Designing a minibinder against a Synechococcus SHSP protein

The target is a protein from the cyanobacterium Synechococcus that contains a small heat shock protein (SHSP) domain. Its site centers on a beta strand and the loops nearby.

Target sequence: MLALSQSPFSLFEHLDRQLHQAEGTPVAEIRENDDRYQLAVELPGISKDAIDIKATEHGIAVSAERPNVDAGEDRVLSEFRYGSWRRSFYFGKRIDPSQLQAELQDGVLHITAPKVDSVKAVSIKVRD

Starting minibinder, 73 residues: SSARMRITIRLRSKKGTPWELIYIGDNPLIAELGYLEVLYEMYVDDNDKRKARETQRQIEEVERMIEEQEAQQ

In silico complex, binder last:
Amino acid sequence: MLALSQSPFSLFEHLDRQLHQAEGTPVAEIRENDDRYQLAVELPGISKDAIDIKATEHGIAVSAERPNVDAGEDRVLSEFRYGSWRRSFYFGKRIDPSQLQAELQDGVLHITAPKVDSVKAVSIKVRD
Amino acid sequence: SSARMRITIRLRSKKGTPWELIYIGDNPLIAELGYLEVLYEMYVDDNDKRKARETQRQIEEVERMIEEQEAQQ
């Protein structure tokens, strides 16, 4: 007990607040303009072969897996989320799934999803 | 101008797999569709045929309501 801080009351308040906040911590960003949505999903250490992306006109589902292969006796703490997970993002405006672009860079998956309703332009080519 | 809804729902399957819905928008029918579609896929993955069938019926009802809403625009 002599190794504890002079204000153990503050430590317990910090620990309680951290546990409460951890339940709601987001790991993604969504940006929107008139033409598209941009999604950034943190996937550190996940190869693109372990990522699955599915989309409809209403949303994007991202599935990934972090294998728990190094669960040895010497791991004294891990806050990693192991196993499979799925994150589905739904939007109020329709998107065009055929035009999705996705890139994994520096442990972040970036998805650009153009909206269907923002701009309609019809190009008509006259061919012989 | 109406406020944009930001909804986050966190679910866990029988296997303990986290399934999360994030909705950004102003259409509660699309938010409900997203919730039900996540539930449906989770129940299929759990091999829970009864809950998957019930959820699919709810999806069909919500899709009909979306079509009716769009026909009135």

The binder's second strand, around P18 to I24, pairs with the target strand running from S84 to F91, while its first helix lies against target H58 and Y90. All structures and effects on binding here are a model's predictions, not measurements. Each step alters the working design, the best one so far.

The first step is I22V. Binder I22 makes backbone hydrogen bonds to target S88 and Y90 and rests against F89. Predicted binding is unchanged, so isoleucine stays. Valine keeps all these contacts, suggesting that the extra carbon adds little.

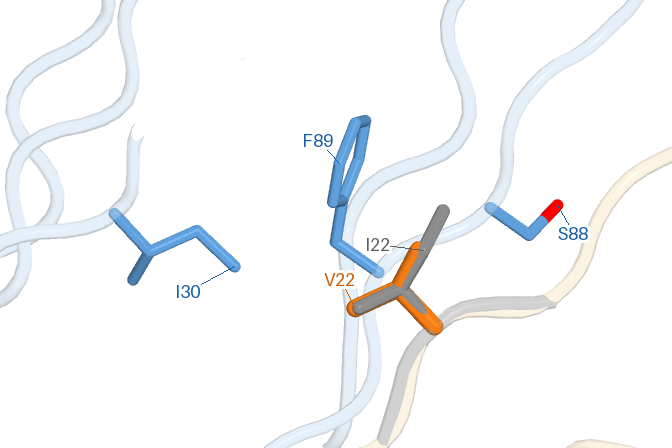
I22V near target I30, S88 and F89, with the old side chain gray, the new one orange and target residues blue. Throughout, dashed lines are the polar contacts of just the one model drawn; the text follows the consensus of the predictions, so the two can differ.

Next, R4Q replaces a loop arginine that forms a salt bridge with target E32. Binding is predicted to stay about level, and R4 remains. Glutamine hydrogen-bonds to E32 instead, so the charge appears dispensable.

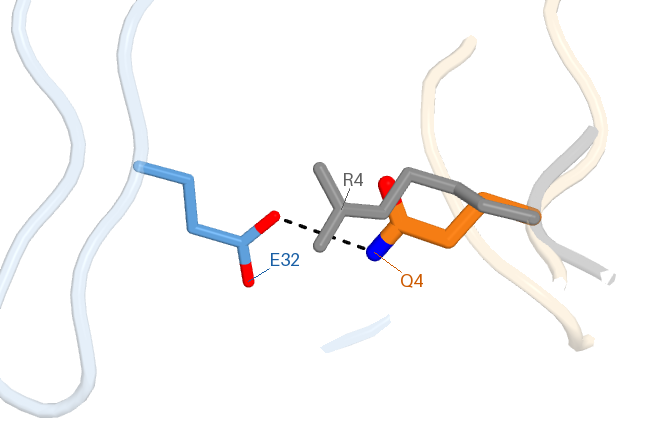
R4Q beside target E32.

G34Y changes a glycine in the first helix that only grazes target Y90. This is predicted to weaken binding greatly and is dropped. The tyrosine reaches target H58 and Y90, but binder L33 loses H58 and binder Y23 loses F91 and G92. The ring probably takes up room that the helix needs to sit close.

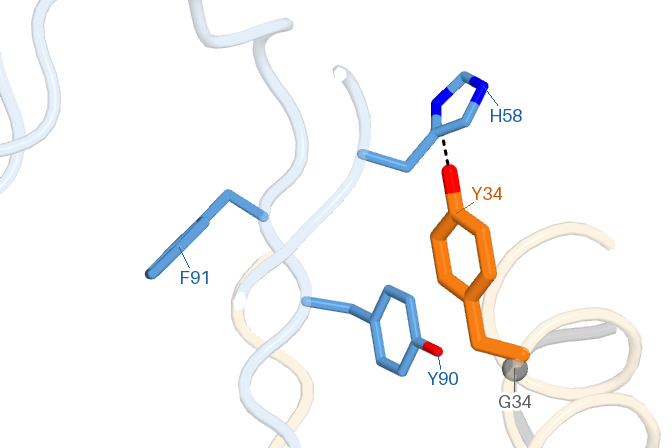
G34Y with target H58, Y90 and F91.

The following step combines Y23S, G34R, E41L and E70L. Binder Y23 lies against target Y90, F91 and G92, G34 is beside Y90, and E41 and E70 form salt bridges with R86 and R94. Predicted binding weakens sharply, and the set is discarded. The model cannot place this binder reliably. Crowding at 34, the missing ring and the lost charges could all contribute.

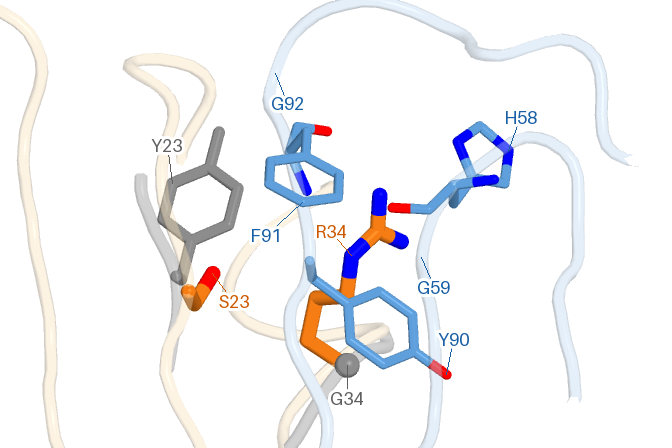
G34R and Y23S overlaid on the earlier pose, near target H58, G59 and Y90 to G92.

E20D, L21K, I22L and Y23V together rewrite the pairing strand. The original residues span target R86 to G92, with E20 making a salt bridge to R87 and L21 leaning on Y90. The combination is predicted to weaken binding severely and is rejected. No dependable pose emerges, perhaps because the strand's side chains no longer fit, though no single replacement can be blamed.

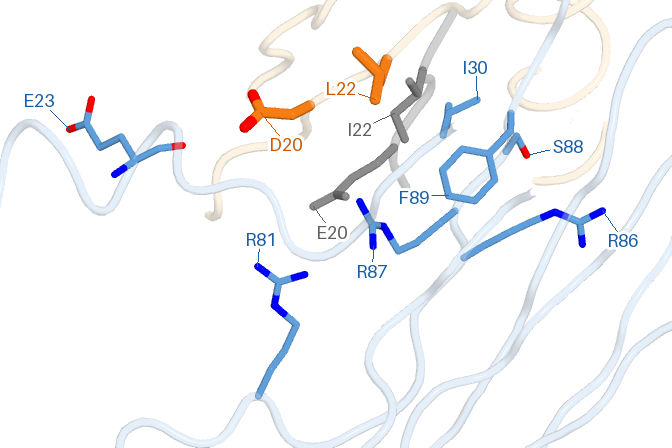
E20D and I22L overlaid on the earlier pose, near target E23, I30, R81 and R86 to F89.

E37Q alters a helix glutamate that rests on target Y90 and hydrogen-bonds to it. Predicted binding hardly moves, so E37 stays. Glutamine only brushes Y90, which suggests that this hydrogen bond is not essential.

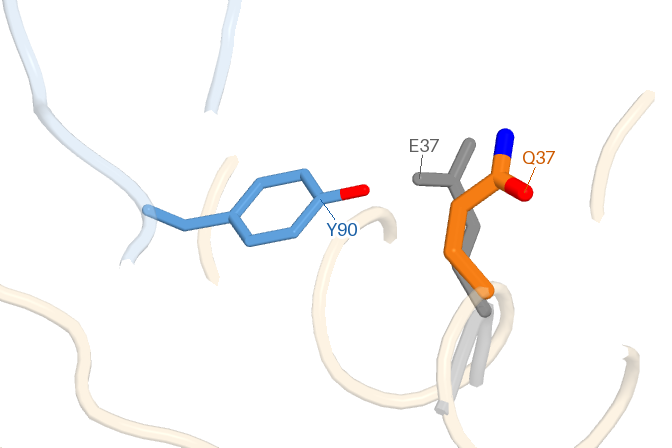
E37Q beside target Y90.

I22S returns to the strand isoleucine that touches target F89 and pairs with S88 and Y90. It is predicted to strengthen binding and enters the working design. Serine retains those contacts and adds a hydrogen bond to target R87, while binder L21 now meets S88. The hydroxyl is a likely reason, since neither isoleucine nor valine can offer that bond.

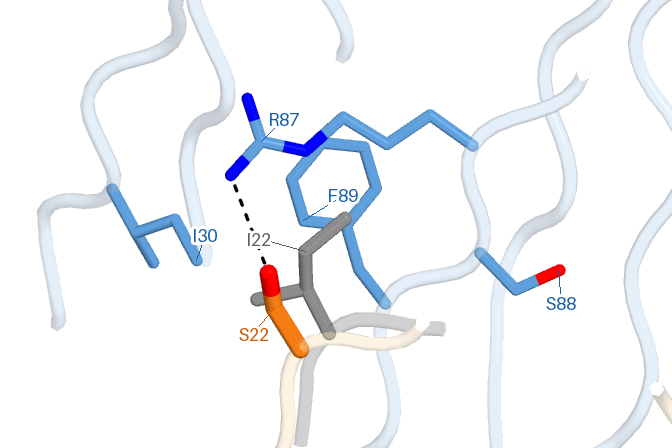
I22S with target I30, R87, S88 and F89.

G34K puts lysine in place of the glycine skimming target Y90. The prediction is much weaker binding, so glycine stays. Lysine lies against target H58 and Y90, but the binder shifts, and its L21, S22 and Y23 lose contact with S88, F89 and F91, respectively. As with tyrosine, a large side chain here seems to disturb the strand's fit.

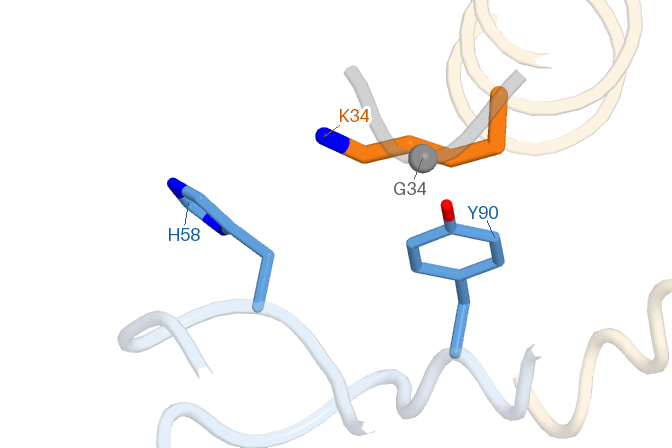
G34K with target H58 and Y90.

Then come E20Q, G34L, E41S and E70Q. The binder's glutamates form salt bridges with target R87, R86 and R94, respectively, E20 also hydrogen-bonds to T25, and G34 borders Y90. Together these replacements are predicted to weaken binding drastically, and none is kept. The pose becomes too uncertain to read. Bulk at 34 may be enough, but its effect cannot be separated from the loss of charge.

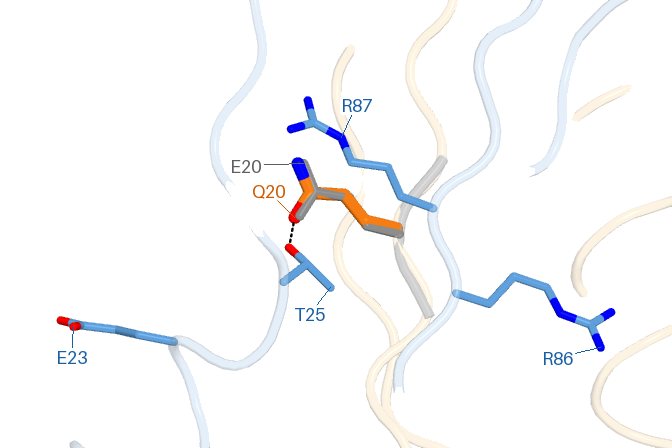
E20Q near target E23, T25, R86 and R87.

I24V trims a binder residue that touches target I30 and makes backbone hydrogen bonds to Y90 and G92. Binding is predicted to strengthen, and V24 joins S22 in the working design. Valine preserves the backbone bonds but loses the I30 contact. The contacts do not explain the gain, though a smaller side chain may settle more easily.

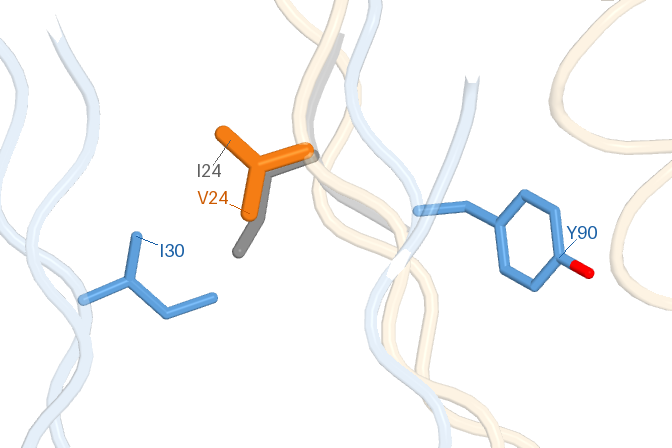
I24V with target I30 and Y90.

R10K, Y23F, G25M and L33V arrive together. Binder R10 touches target E23, Y23 covers Y90 to G92, G25 is just within reach of G92, and L33 meets H58. The set is predicted to weaken binding substantially and is abandoned. K10 scarcely reaches E23, V33 keeps H58, and F23 keeps only Y90, while M25 now lies along Y90 to G92. The binder shifts and its L21 loses S88 and Y90, possibly because methionine competes for the ring's space.

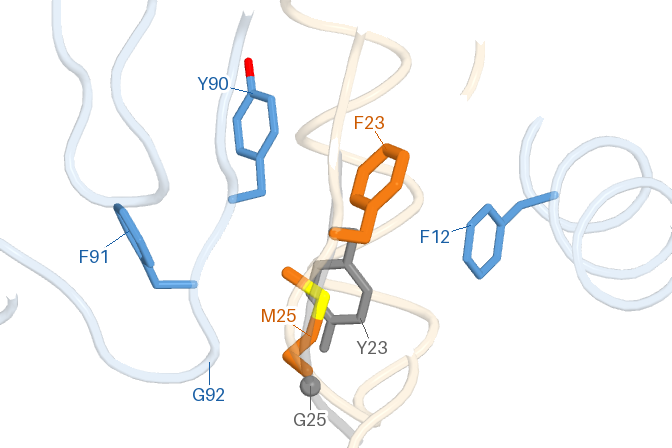
Y23F and G25M with target F12, Y90, F91 and G92.

I30V shortens the binder's own I30, a helix residue against target H58. No real change in binding is predicted, and isoleucine stays. Valine still reaches H58, so either branched side chain seems adequate.

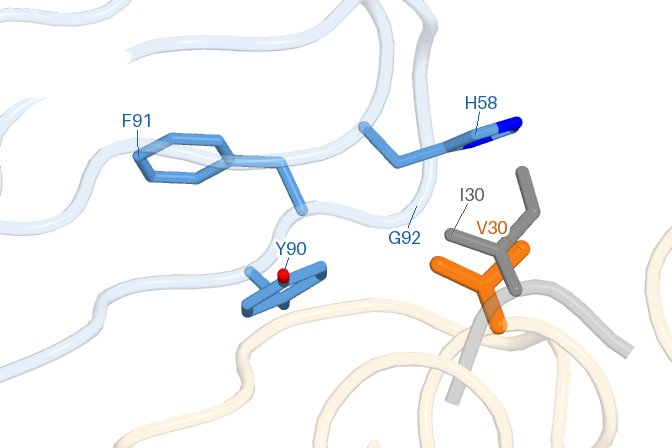
Binder I30V with target H58, Y90, F91 and G92.

The next step groups R4Y, T8R, I30V and E37D. Binder R4 pairs with target E32, T8 has no consistent partner, I30 touches H58, and E37 hydrogen-bonds to Y90. The group is predicted to strengthen binding and is carried forward whole. Y4 hydrogen-bonds to E32, V30 and D37 preserve their predecessors' contacts, and binder V24 now reaches target I30. R8 sits near target R87, where like charges would ordinarily repel. I30V made little difference alone, and the source of the gain remains unclear.

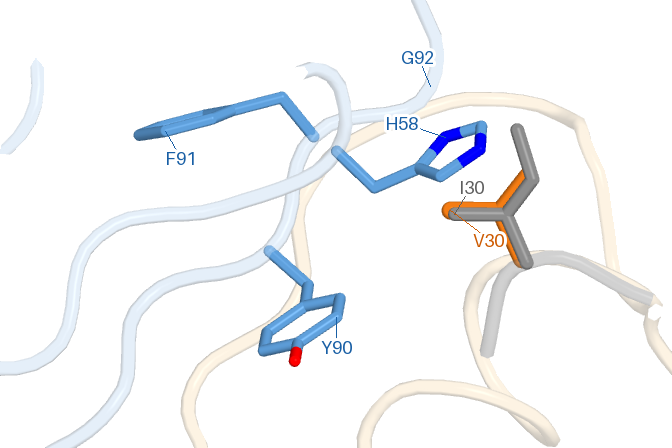
I30V, one of the grouped replacements, with target H58, Y90, F91 and G92.

R8W exchanges the binder arginine near target R87 for tryptophan. Predicted binding weakens markedly, so R8 stays. Tryptophan makes only glancing contact with R87, and binder P18 loses target G24. Any relief from repulsion is apparently outweighed.

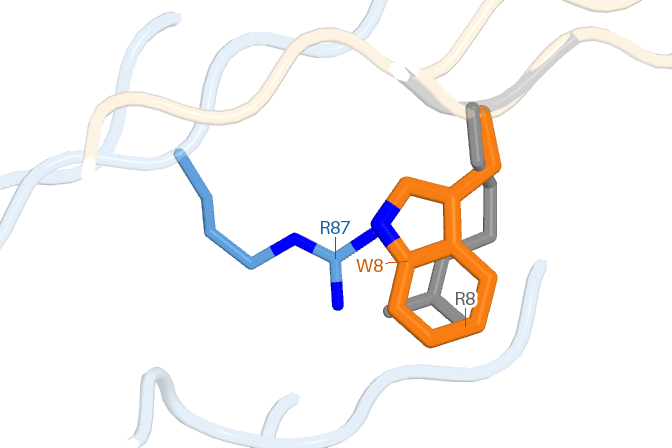
R8W beside target R87.

E20D, L21S, V38L and E70A form another set. Binder E20 and E70 make salt bridges with target R87 and R94, L21 rests on S88 and Y90, and V38 grazes S88. This is predicted to weaken binding and is not adopted. D20 keeps the backbone pairing and the hydrogen bond to T25 but loses its salt bridge. S21 and A70 hardly reach their partners, and L38 has no lasting contact. The shortened side chains plausibly share the cost.

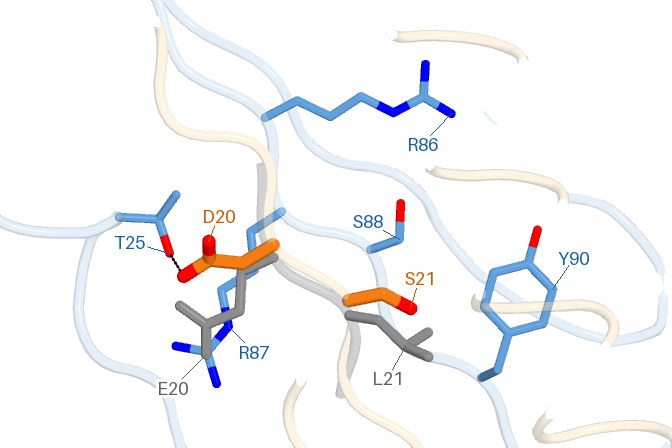
E20D and L21S with target T25, R86, R87, S88 and Y90.

R8L puts leucine in place of the arginine close to target R87. It is predicted to weaken binding greatly, and arginine is retained. Leucine only skims target L15, Q18 and R87, the binder shifts, and its P18 again loses target G24. Considering threonine, arginine, tryptophan and leucine together, this position seems to suit polar side chains better than hydrophobic ones.

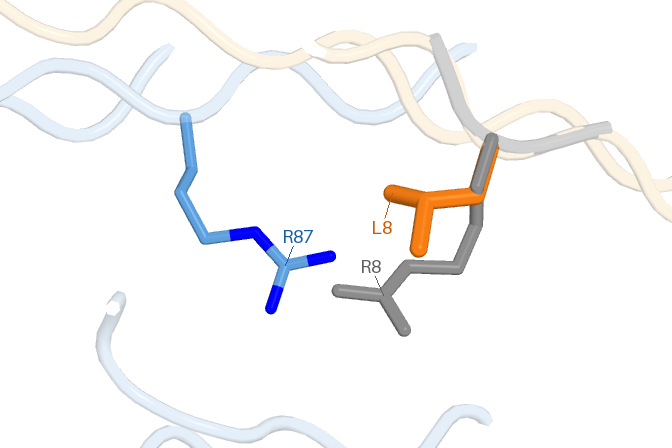
R8L beside target R87.

The best design overall carries R4Y, T8R, I22S, I24V, I30V and E37D. It is predicted to bind much more strongly than the start, with a confidently modelled interface.

Final sequence: SSAYMRIRIRLRSKKGTPWELSYVGDNPLVAELGYLDVLYEMYVDDNDKRKARETQRQIEEVERMIEEQEAQQ

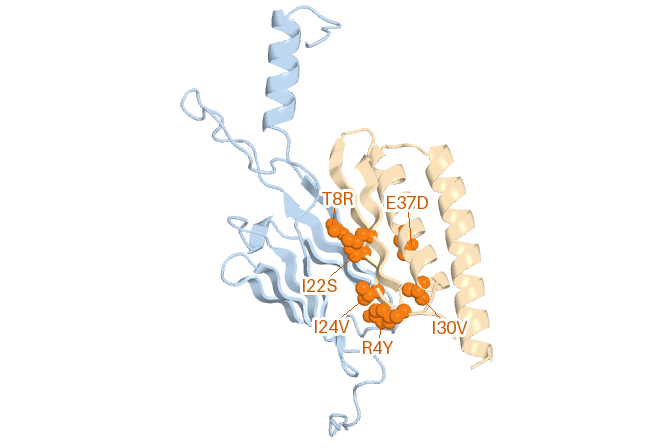
The final complex, with the target pale blue, the binder pale orange and changed side chains as orange spheres.

For this target, the predictions favor a binder strand whose positions 18, 20, 22 and 24 pair with the backbone of target R86, S88, Y90 and G92. Along it, they favor a small hydroxyl side chain at 22 to reach target R87, and valine over isoleucine at 24. Binder E20 reaches R87, L21 and Y23 cover Y90, and E70 pairs with R94. These look worth preserving, although they were changed only in groups.

Around the strand, the predictions favor glycine at binder position 34, branched hydrophobic residues at 30 and 33 against target H58, and arginine at 8. Positions 4 and 37 accept several side chains capable of hydrogen bonding. The clearest things to avoid are bulk at 34 and tryptophan or leucine at 8, all predicted to weaken binding greatly while costing the pairing strand some of its contacts.